# Side-chain changes in a dUTPase minibinder

The target is a dUTPase from the Terrabacteria group, an enzyme that hydrolyzes dUTP and so helps keep uracil out of DNA.

Target sequence: MEINLAPLLLKQRELDADINSRHNVTHESTKTERFLALLVEIGELANATRAFKYWSLKKSESRDVLLDEFADGLHFFLSIAIVFNFAVGKVEYESLPATKEEVNNAFKRVYLRITDLMRKESKRCYIVALKEFLSLGSALEFSAQDITNAYNAKLVVNYDRQQHNY

The site combines helical residues (Ala6, Leu10, Arg13, Phe84, Lys123, Arg124), a loop from Asn85 to Gly89, the strand residue Lys90, and the loop residues Lys120 and Ser122. A 79-residue minibinder meets it with its first two helices.

Starting design: NNEDKREVAYLLSYLTISLKKLAQAIKDGEPREIINQKIENVLDYIEVIEDKLKRMTGEEPERILKILAIIRGAVEALQ

Predicted complex (target, then binder):
Amino acid sequence: MEINLAPLLLKQRELDADINSRHNVTHESTKTERFLALLVEIGELANATRAFKYWSLKKSESRDVLLDEFADGLHFFLSIAIVFNFAVGKVEYESLPATKEEVNNAFKRVYLRITDLMRKESKRCYIVALKEFLSLGSALEFSAQDITNAYNAKLVVNYDRQQHNY
Amino acid sequence: NNEDKREVAYLLSYLTISLKKLAQAIKDGEPREIINQKIENVLDYIEVIEDKLKRMTGEEPERILKILAIIRGAVEALQ
Repeated sequence: MEINLAPLLLKQRELDADINSRHNVTHESTKTERFLALLVEIGELANATRAFKYWSLKKSESRDVLLDEFADGLHFFLSIAIVFNFAVGKVEYESLPATKEEVNNAFKRVYLRITDLMRKESKRCYIVALKEFLSLGSALEFSAQDITNAYNAKLVVNYDRQQHNY
Repeated sequence: NNEDKREVAYLLSYLTISLKKLAQAIKDGEPREIINQKIENVLDYIEVIEDKLKRMTGEEPERILKILAIIRGAVEALQ
């Protein structure tokens, strides 16, 4: 599967510059907070899937809710790329089967690779973590177009919040 | 269009930052693995800019593409 993140990253940079200006922060002063936010968003997506809750019969949240939580995770992946000035364009990633086992294993790999990225802060670790996150999206049955549309919809909401909340 | 021109200008500024980081890593005598990752990031910015410029029309996009090809060749020679 393939997704072109270059246009999304350009839009993310506009939002990031506006946020930094409004709150008197920098890329370096917010690096740790951006990583923590990413880890939180991955957990929120996991909670919405309910895939890890072996003790519960409750179904996952709706597809729209899952895709919205996924877009929040993508927002912070792109936010981190901005901190390090990592170029991100067309990204190829593996398609995964849409099973509970594959979803749970994909979450585990995403956390592992984000931890590697926090330790090494390298472009290679970033791309590996990003590819694992996109592959998790494929296990949740999101196409590249679904992800792009959800990100753009989330971006409009986030930009409106910044304009109204200062 | 004007939005495309503005976006190319931003991407060129990000490429400039990546070139400065590469130059600093060389000056500081960073390990070859680190220098190679910075070279890769420069080349990835060039590819992103080239992909956008190829979808644009006019003499200016073509001129920028020629300049980027020269920069690519110079950066690749550092590998």

Each variant is built on the running best and compared with it. All structures and binding outcomes here are computed, not measured.

## 1. What do L11M, Q37W and Y45M do together?

Prediction: The variant binds far worse, with no reliable placement on the target. In the starting design, binder Leu11 rests against target Leu10, and binder Gln37 hydrogen-bonds to the backbone of target Lys123. Binder Tyr45 hydrogen-bonds to target Arg13 and Asn85 while lying along residues 85 to 87. Methionine lacks its ring and hydroxyl, a plausible cost, though any of the mutations could contribute.

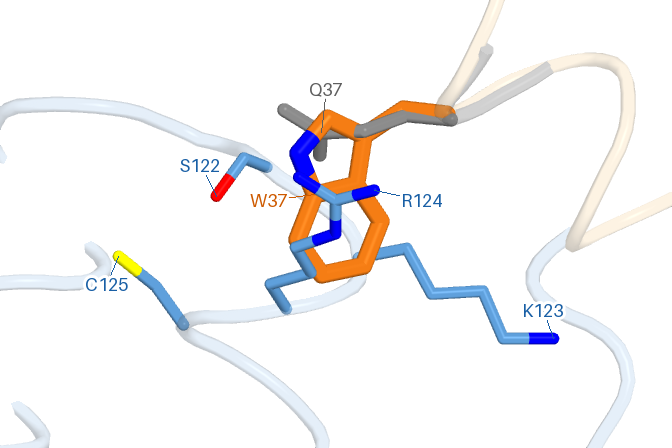
Q37W, overlaid on the earlier pose near target Lys123 and Arg124, with the old side chain gray, the new one orange and target residues blue. Dashes in these pictures mark polar contacts in a single prediction; only those that persist from model to model count as bonds in the text.

## 2. How does L11I fare alongside N36H?

Prediction: The effect is strongly negative, and the binder's position becomes uncertain. Isoleucine branches closer to the backbone than leucine, which may spoil the fit against target Leu10. Binder Asn36 has no consistent target contact, but its replacement cannot be ruled out as a cause.

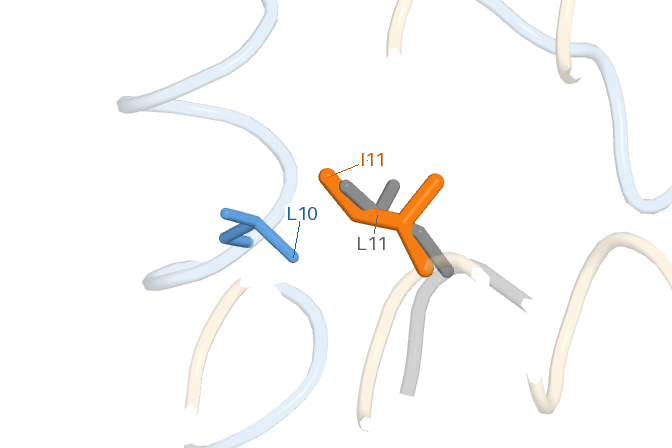
L11I beside target Leu10.

## 3. What happens with S18T?

Prediction: This mutation greatly destabilizes the complex, leaving no dependable pose. Binder Ser18, on helix 1, only grazes target Asn85. Threonine's extra methyl group might crowd that spot or strain the helix, but so faint a contact does not explain the size of the loss.

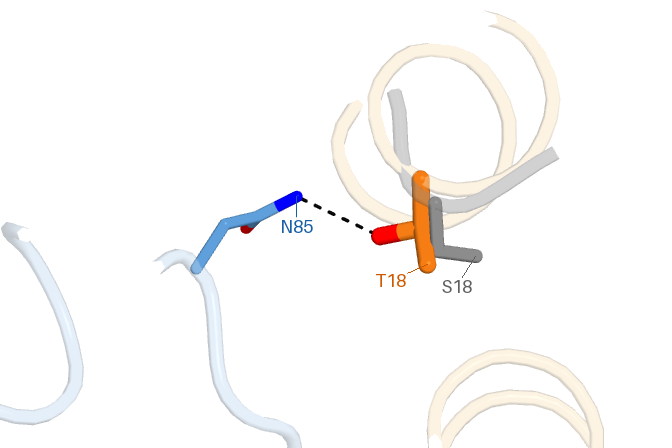
S18T beside target Asn85.

## 4. What is the effect of N41Y with D51Y?

Prediction: The pair binds much worse, and no clear docked arrangement emerges. Binder Asn41, on helix 2, hydrogen-bonds to target Lys123 and the backbone of Asn85 and Ala87, and sits against Phe86. A bulky tyrosine is unlikely to reproduce that compact network. Binder Asp51 merely brushes target Lys90, and its share of the loss is unknown.

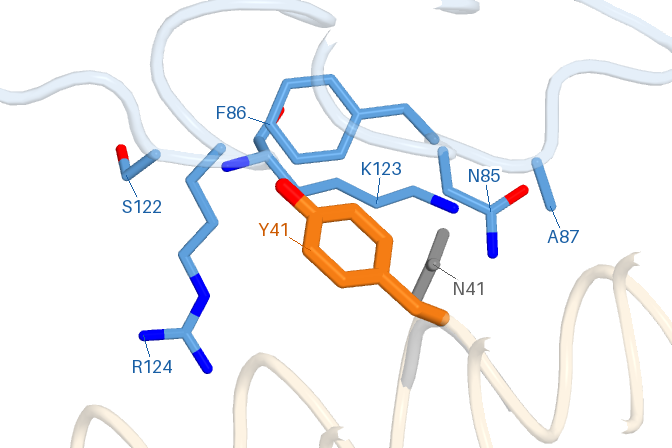
N41Y, overlaid on the earlier pose near target Asn85, Phe86, Ala87 and Lys123.

## 5. Where do E7R and Y45I lead?

Prediction: They lead to far worse binding, without a trustworthy pose. Binder Glu7 lies against target Leu10, and arginine puts a longer, oppositely charged chain there. Isoleucine at binder position 45 stays hydrophobic but cannot make tyrosine's side-chain hydrogen bonds to target Arg13 and Asn85. Either change could be responsible.

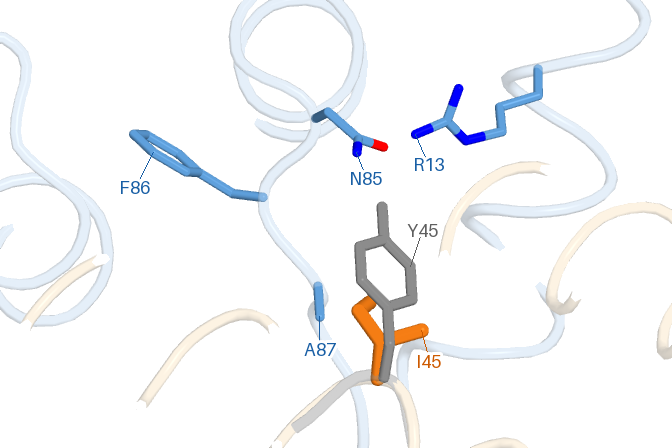
Y45I, overlaid on the earlier pose near target Arg13 and Asn85 to Ala87.

## 6. How does the complex respond to Y10W, E40L and D44R?

Prediction: It is strongly destabilized, and its geometry is left unresolved. Binder Asp44 forms a salt bridge with target Lys123, so arginine would trade attraction for repulsion. That is the likeliest cause, though it is not tested alone. Binder Tyr10 only skims target Leu10, and binder Glu40 has no lasting partner on the target.

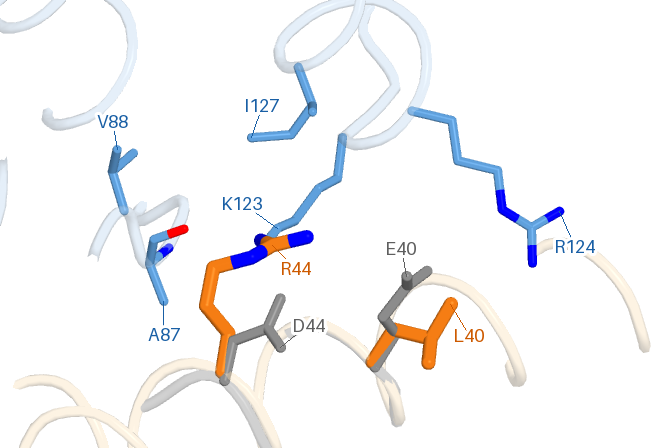
D44R and E40L, overlaid on the earlier pose near target Ala87, Val88, Lys123 and Arg124.

## 7. What does T57D change?

Prediction: Binding is essentially unchanged. Position 57 lies in a binder loop, where neither threonine nor aspartate keeps contact with the target, so the new charge presumably has little to act on. The starting design remains the running best.

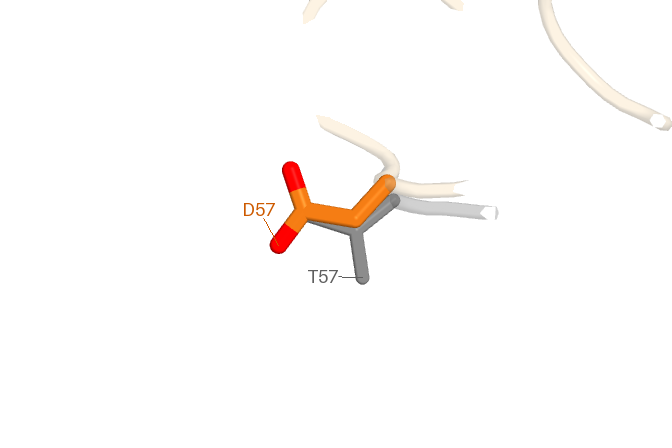
T57D, with no target residue near enough to draw.

## 8. What comes of pairing Q37Y with Y45T?

Prediction: The effect is sharply negative, with no credible pose. Threonine keeps a hydroxyl at binder position 45, but is probably too short to reach target Arg13 or cover the loop as tyrosine does. The variant also replaces the binder glutamine that bonds to the backbone of target Lys123, so the causes cannot be separated.

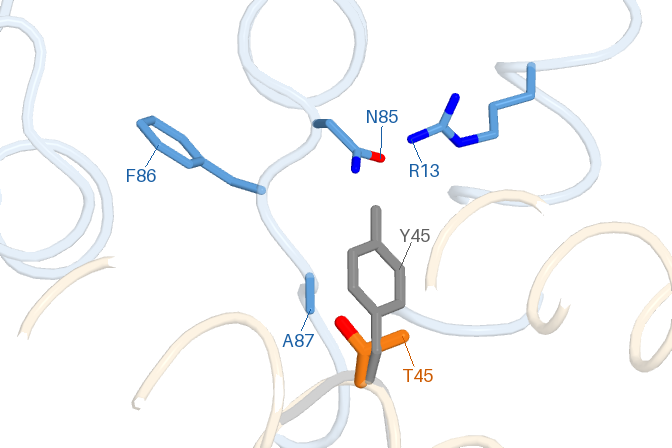
Y45T, overlaid on the earlier pose near target Arg13 and Asn85 to Ala87.

## 9. How does E7Y behave on its own?

Prediction: It binds far worse, and the binder cannot be placed with confidence. Binder Glu7 already leans on target Leu10. An aromatic ring might seem a natural partner for leucine, but the result suggests that this part of helix 1 accommodates such bulk poorly.

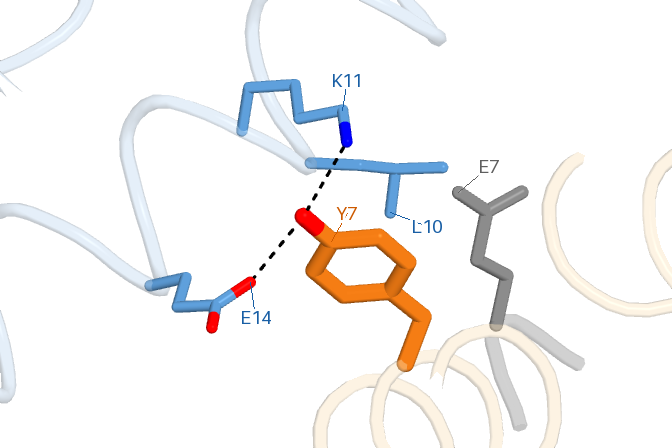
E7Y near target Leu10, Lys11 and Glu14.

## 10. What difference does V48I make?

Prediction: It stabilizes the complex. Binder Val48, on helix 2, is only loosely in touch with target Ala6, Val88 and Gly89. Isoleucine, one carbon larger, settles against Ala6 and Gly89, apparently filling the space these small residues leave.

Elsewhere, binder Gln37 loses its bond to the backbone of target Lys123, and binder Arg55 is no longer close to the like-charged target Lys90. V48I is carried forward in the new running best.

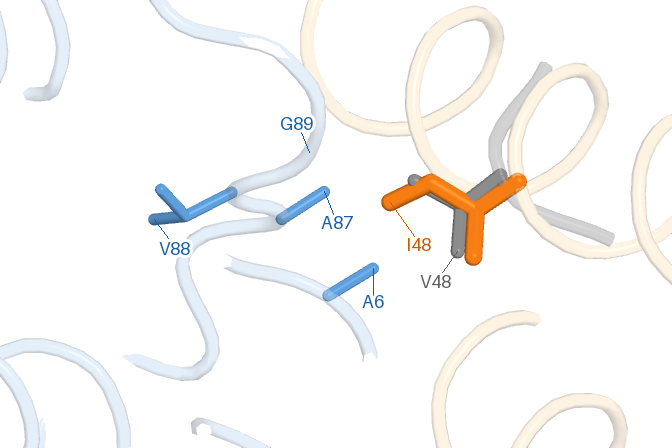
V48I near target Ala6, Ala87, Val88 and Gly89.

## 11. What follows from E7L, K21M and Y45M?

Prediction: Binding is much worse, and no well-defined pose remains. In the running best, binder Glu7 meets target Leu10, while binder Lys21 only lightly touches target Phe84 and Asn85. Binder Tyr45 still hydrogen-bonds to target Arg13 and Asn85. All three replacements strip away polar groups, and the loss of tyrosine's hydroxyl is again a suspect.

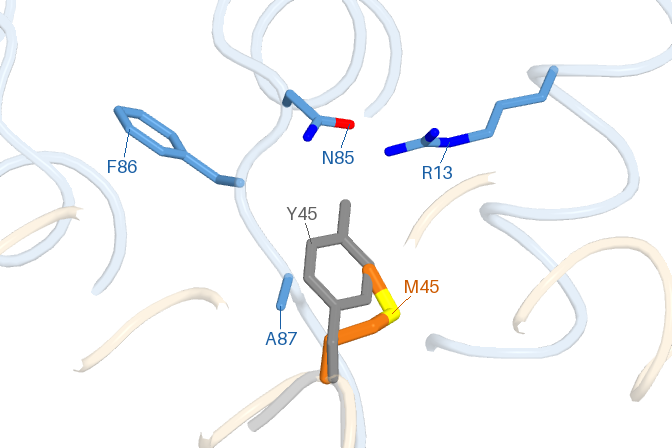
Y45M near target Arg13 and Asn85 to Ala87.

## 12. How do Q37E and K52F affect the interface?

Prediction: The variant binds better. Binder Lys52 has no regular target contact, whereas phenylalanine reaches target Leu10, adding hydrophobic packing from helix 2. Binder Gln37, which by now lies against target Arg124 and bonds to its backbone, gives way to a glutamate that bonds to the backbone of Lys123. A negative charge plausibly suits this basic patch.

Binder Glu33 also switches its salt bridge from target Arg124 to Lys120. Neither mutation can take sole credit, and both join the running best.

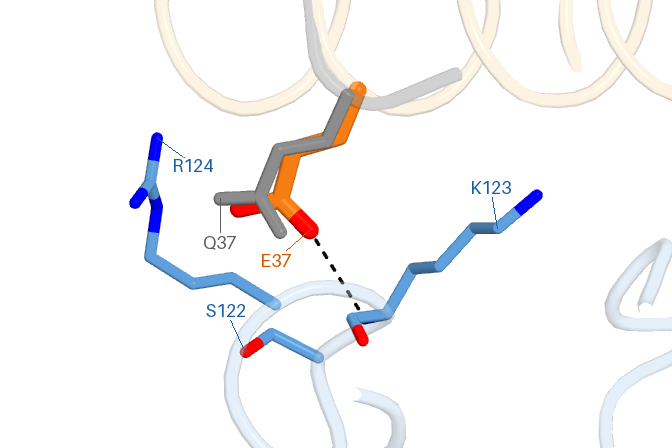
Q37E near target Ser122, Lys123 and Arg124.

## 13. What is the result of R6V, N41D and I48S?

Prediction: The complex is heavily destabilized and lacks a convincing pose. Aspartate matches the size of binder Asn41 but has no amide to donate hydrogen bonds to the target backbone. Serine would give up much of binder Ile48's packing against target Ala87, Val88 and Gly89. Both are plausible causes, while binder Arg6 has no persistent target contact in the running best.

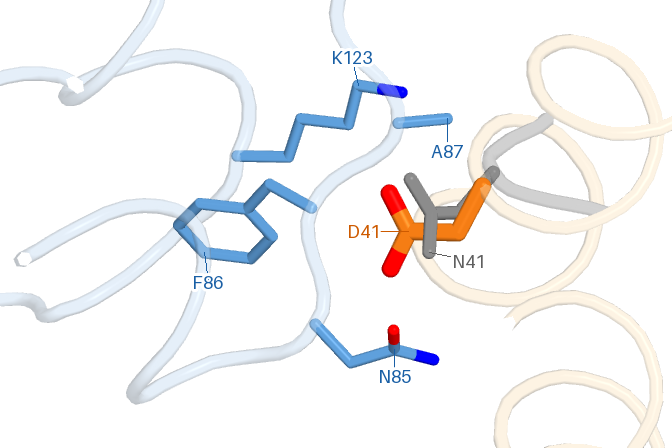
N41D, overlaid on the earlier pose near target Asn85, Phe86, Ala87 and Lys123.

## 14. What do E7A, K20E and R32K bring?

Prediction: The effect is positive. Alanine at binder position 7 makes only glancing contact with target Leu10, where glutamate pressed against it. Binder positions 20 and 32 have no sustained target contact before or after. The contacts therefore do not explain the gain, although alanine may relieve crowding or steady helix 1. All three mutations enter the running best.

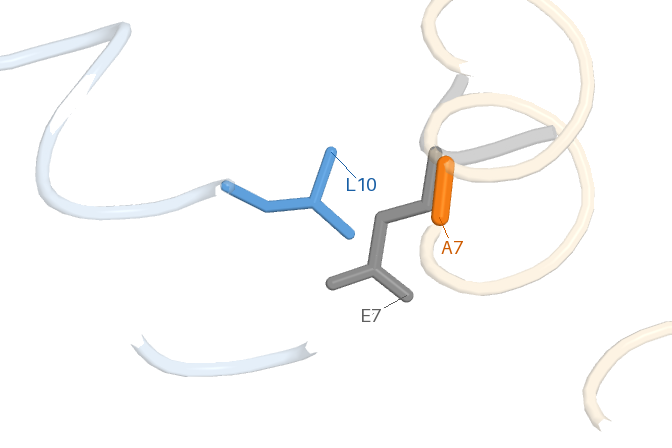
E7A beside target Leu10.

## 15. How does E37Y play out?

Prediction: It binds far worse. In the running best, binder Glu37 sits at the fringe of target Ser122, Lys123 and Arg124. Tyrosine packs against Arg124, yet the added contact does not pay off. The ring may fit awkwardly, or the lost negative charge may matter beside these basic residues. Glu37 stays.

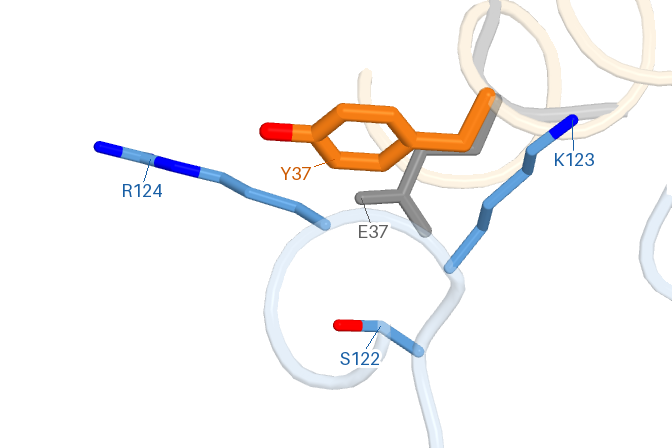
E37Y near target Ser122, Lys123 and Arg124.

## What the target wants from a binder

The overall best is variant 14, which carries E7A, K20E, R32K, Q37E, V48I and K52F. It is predicted to bind far better than the starting design, and its interface is modeled with confidence.

Final design: NNEDKRAVAYLLSYLTISLEKLAQAIKDGEPKEIINEKIENVLDYIEIIEDFLKRMTGEEPERILKILAIIRGAVEALQ

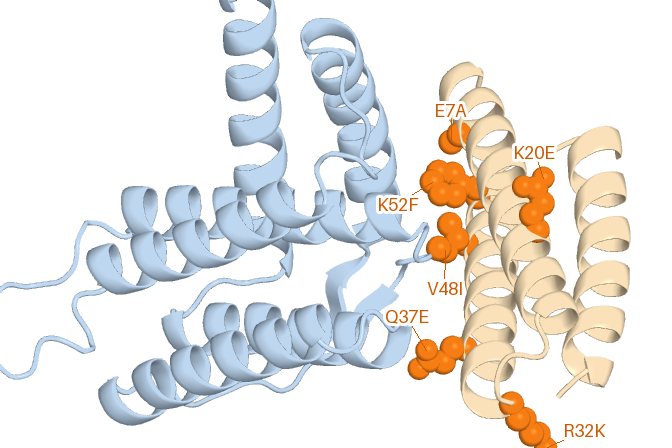
The final complex, with the target pale blue, the binder pale orange and side chains that differ from the start as orange spheres.

The predictions favor keeping a polar core on helix 2. Binder Asn41 offers a compact amide to the target's loop backbone and Lys123, while binder Tyr45 supplies a ring for that loop and a hydroxyl for Arg13 and Asn85. Every variant replacing either is predicted to bind far worse, though always with other mutations present.

Around this core, the models favor hydrophobic packing: binder Ile48 against target residues 87 to 89, binder Leu11 and Phe52 against target Leu10, and binder Tyr14 and Ile17 against target Arg13 and Asn85, respectively. Acidic side chains suit the basic patch, where binder Asp44 pairs with target Lys123, binder Glu33 pairs with target Lys120, and binder Glu37 lies nearby.

The clearest things to avoid, each predicted to be costly on its own, are tyrosine at binder positions 7 or 37 and threonine at 18. More tentatively, the predictions favor a small residue at 7 and argue against a positive charge at 44.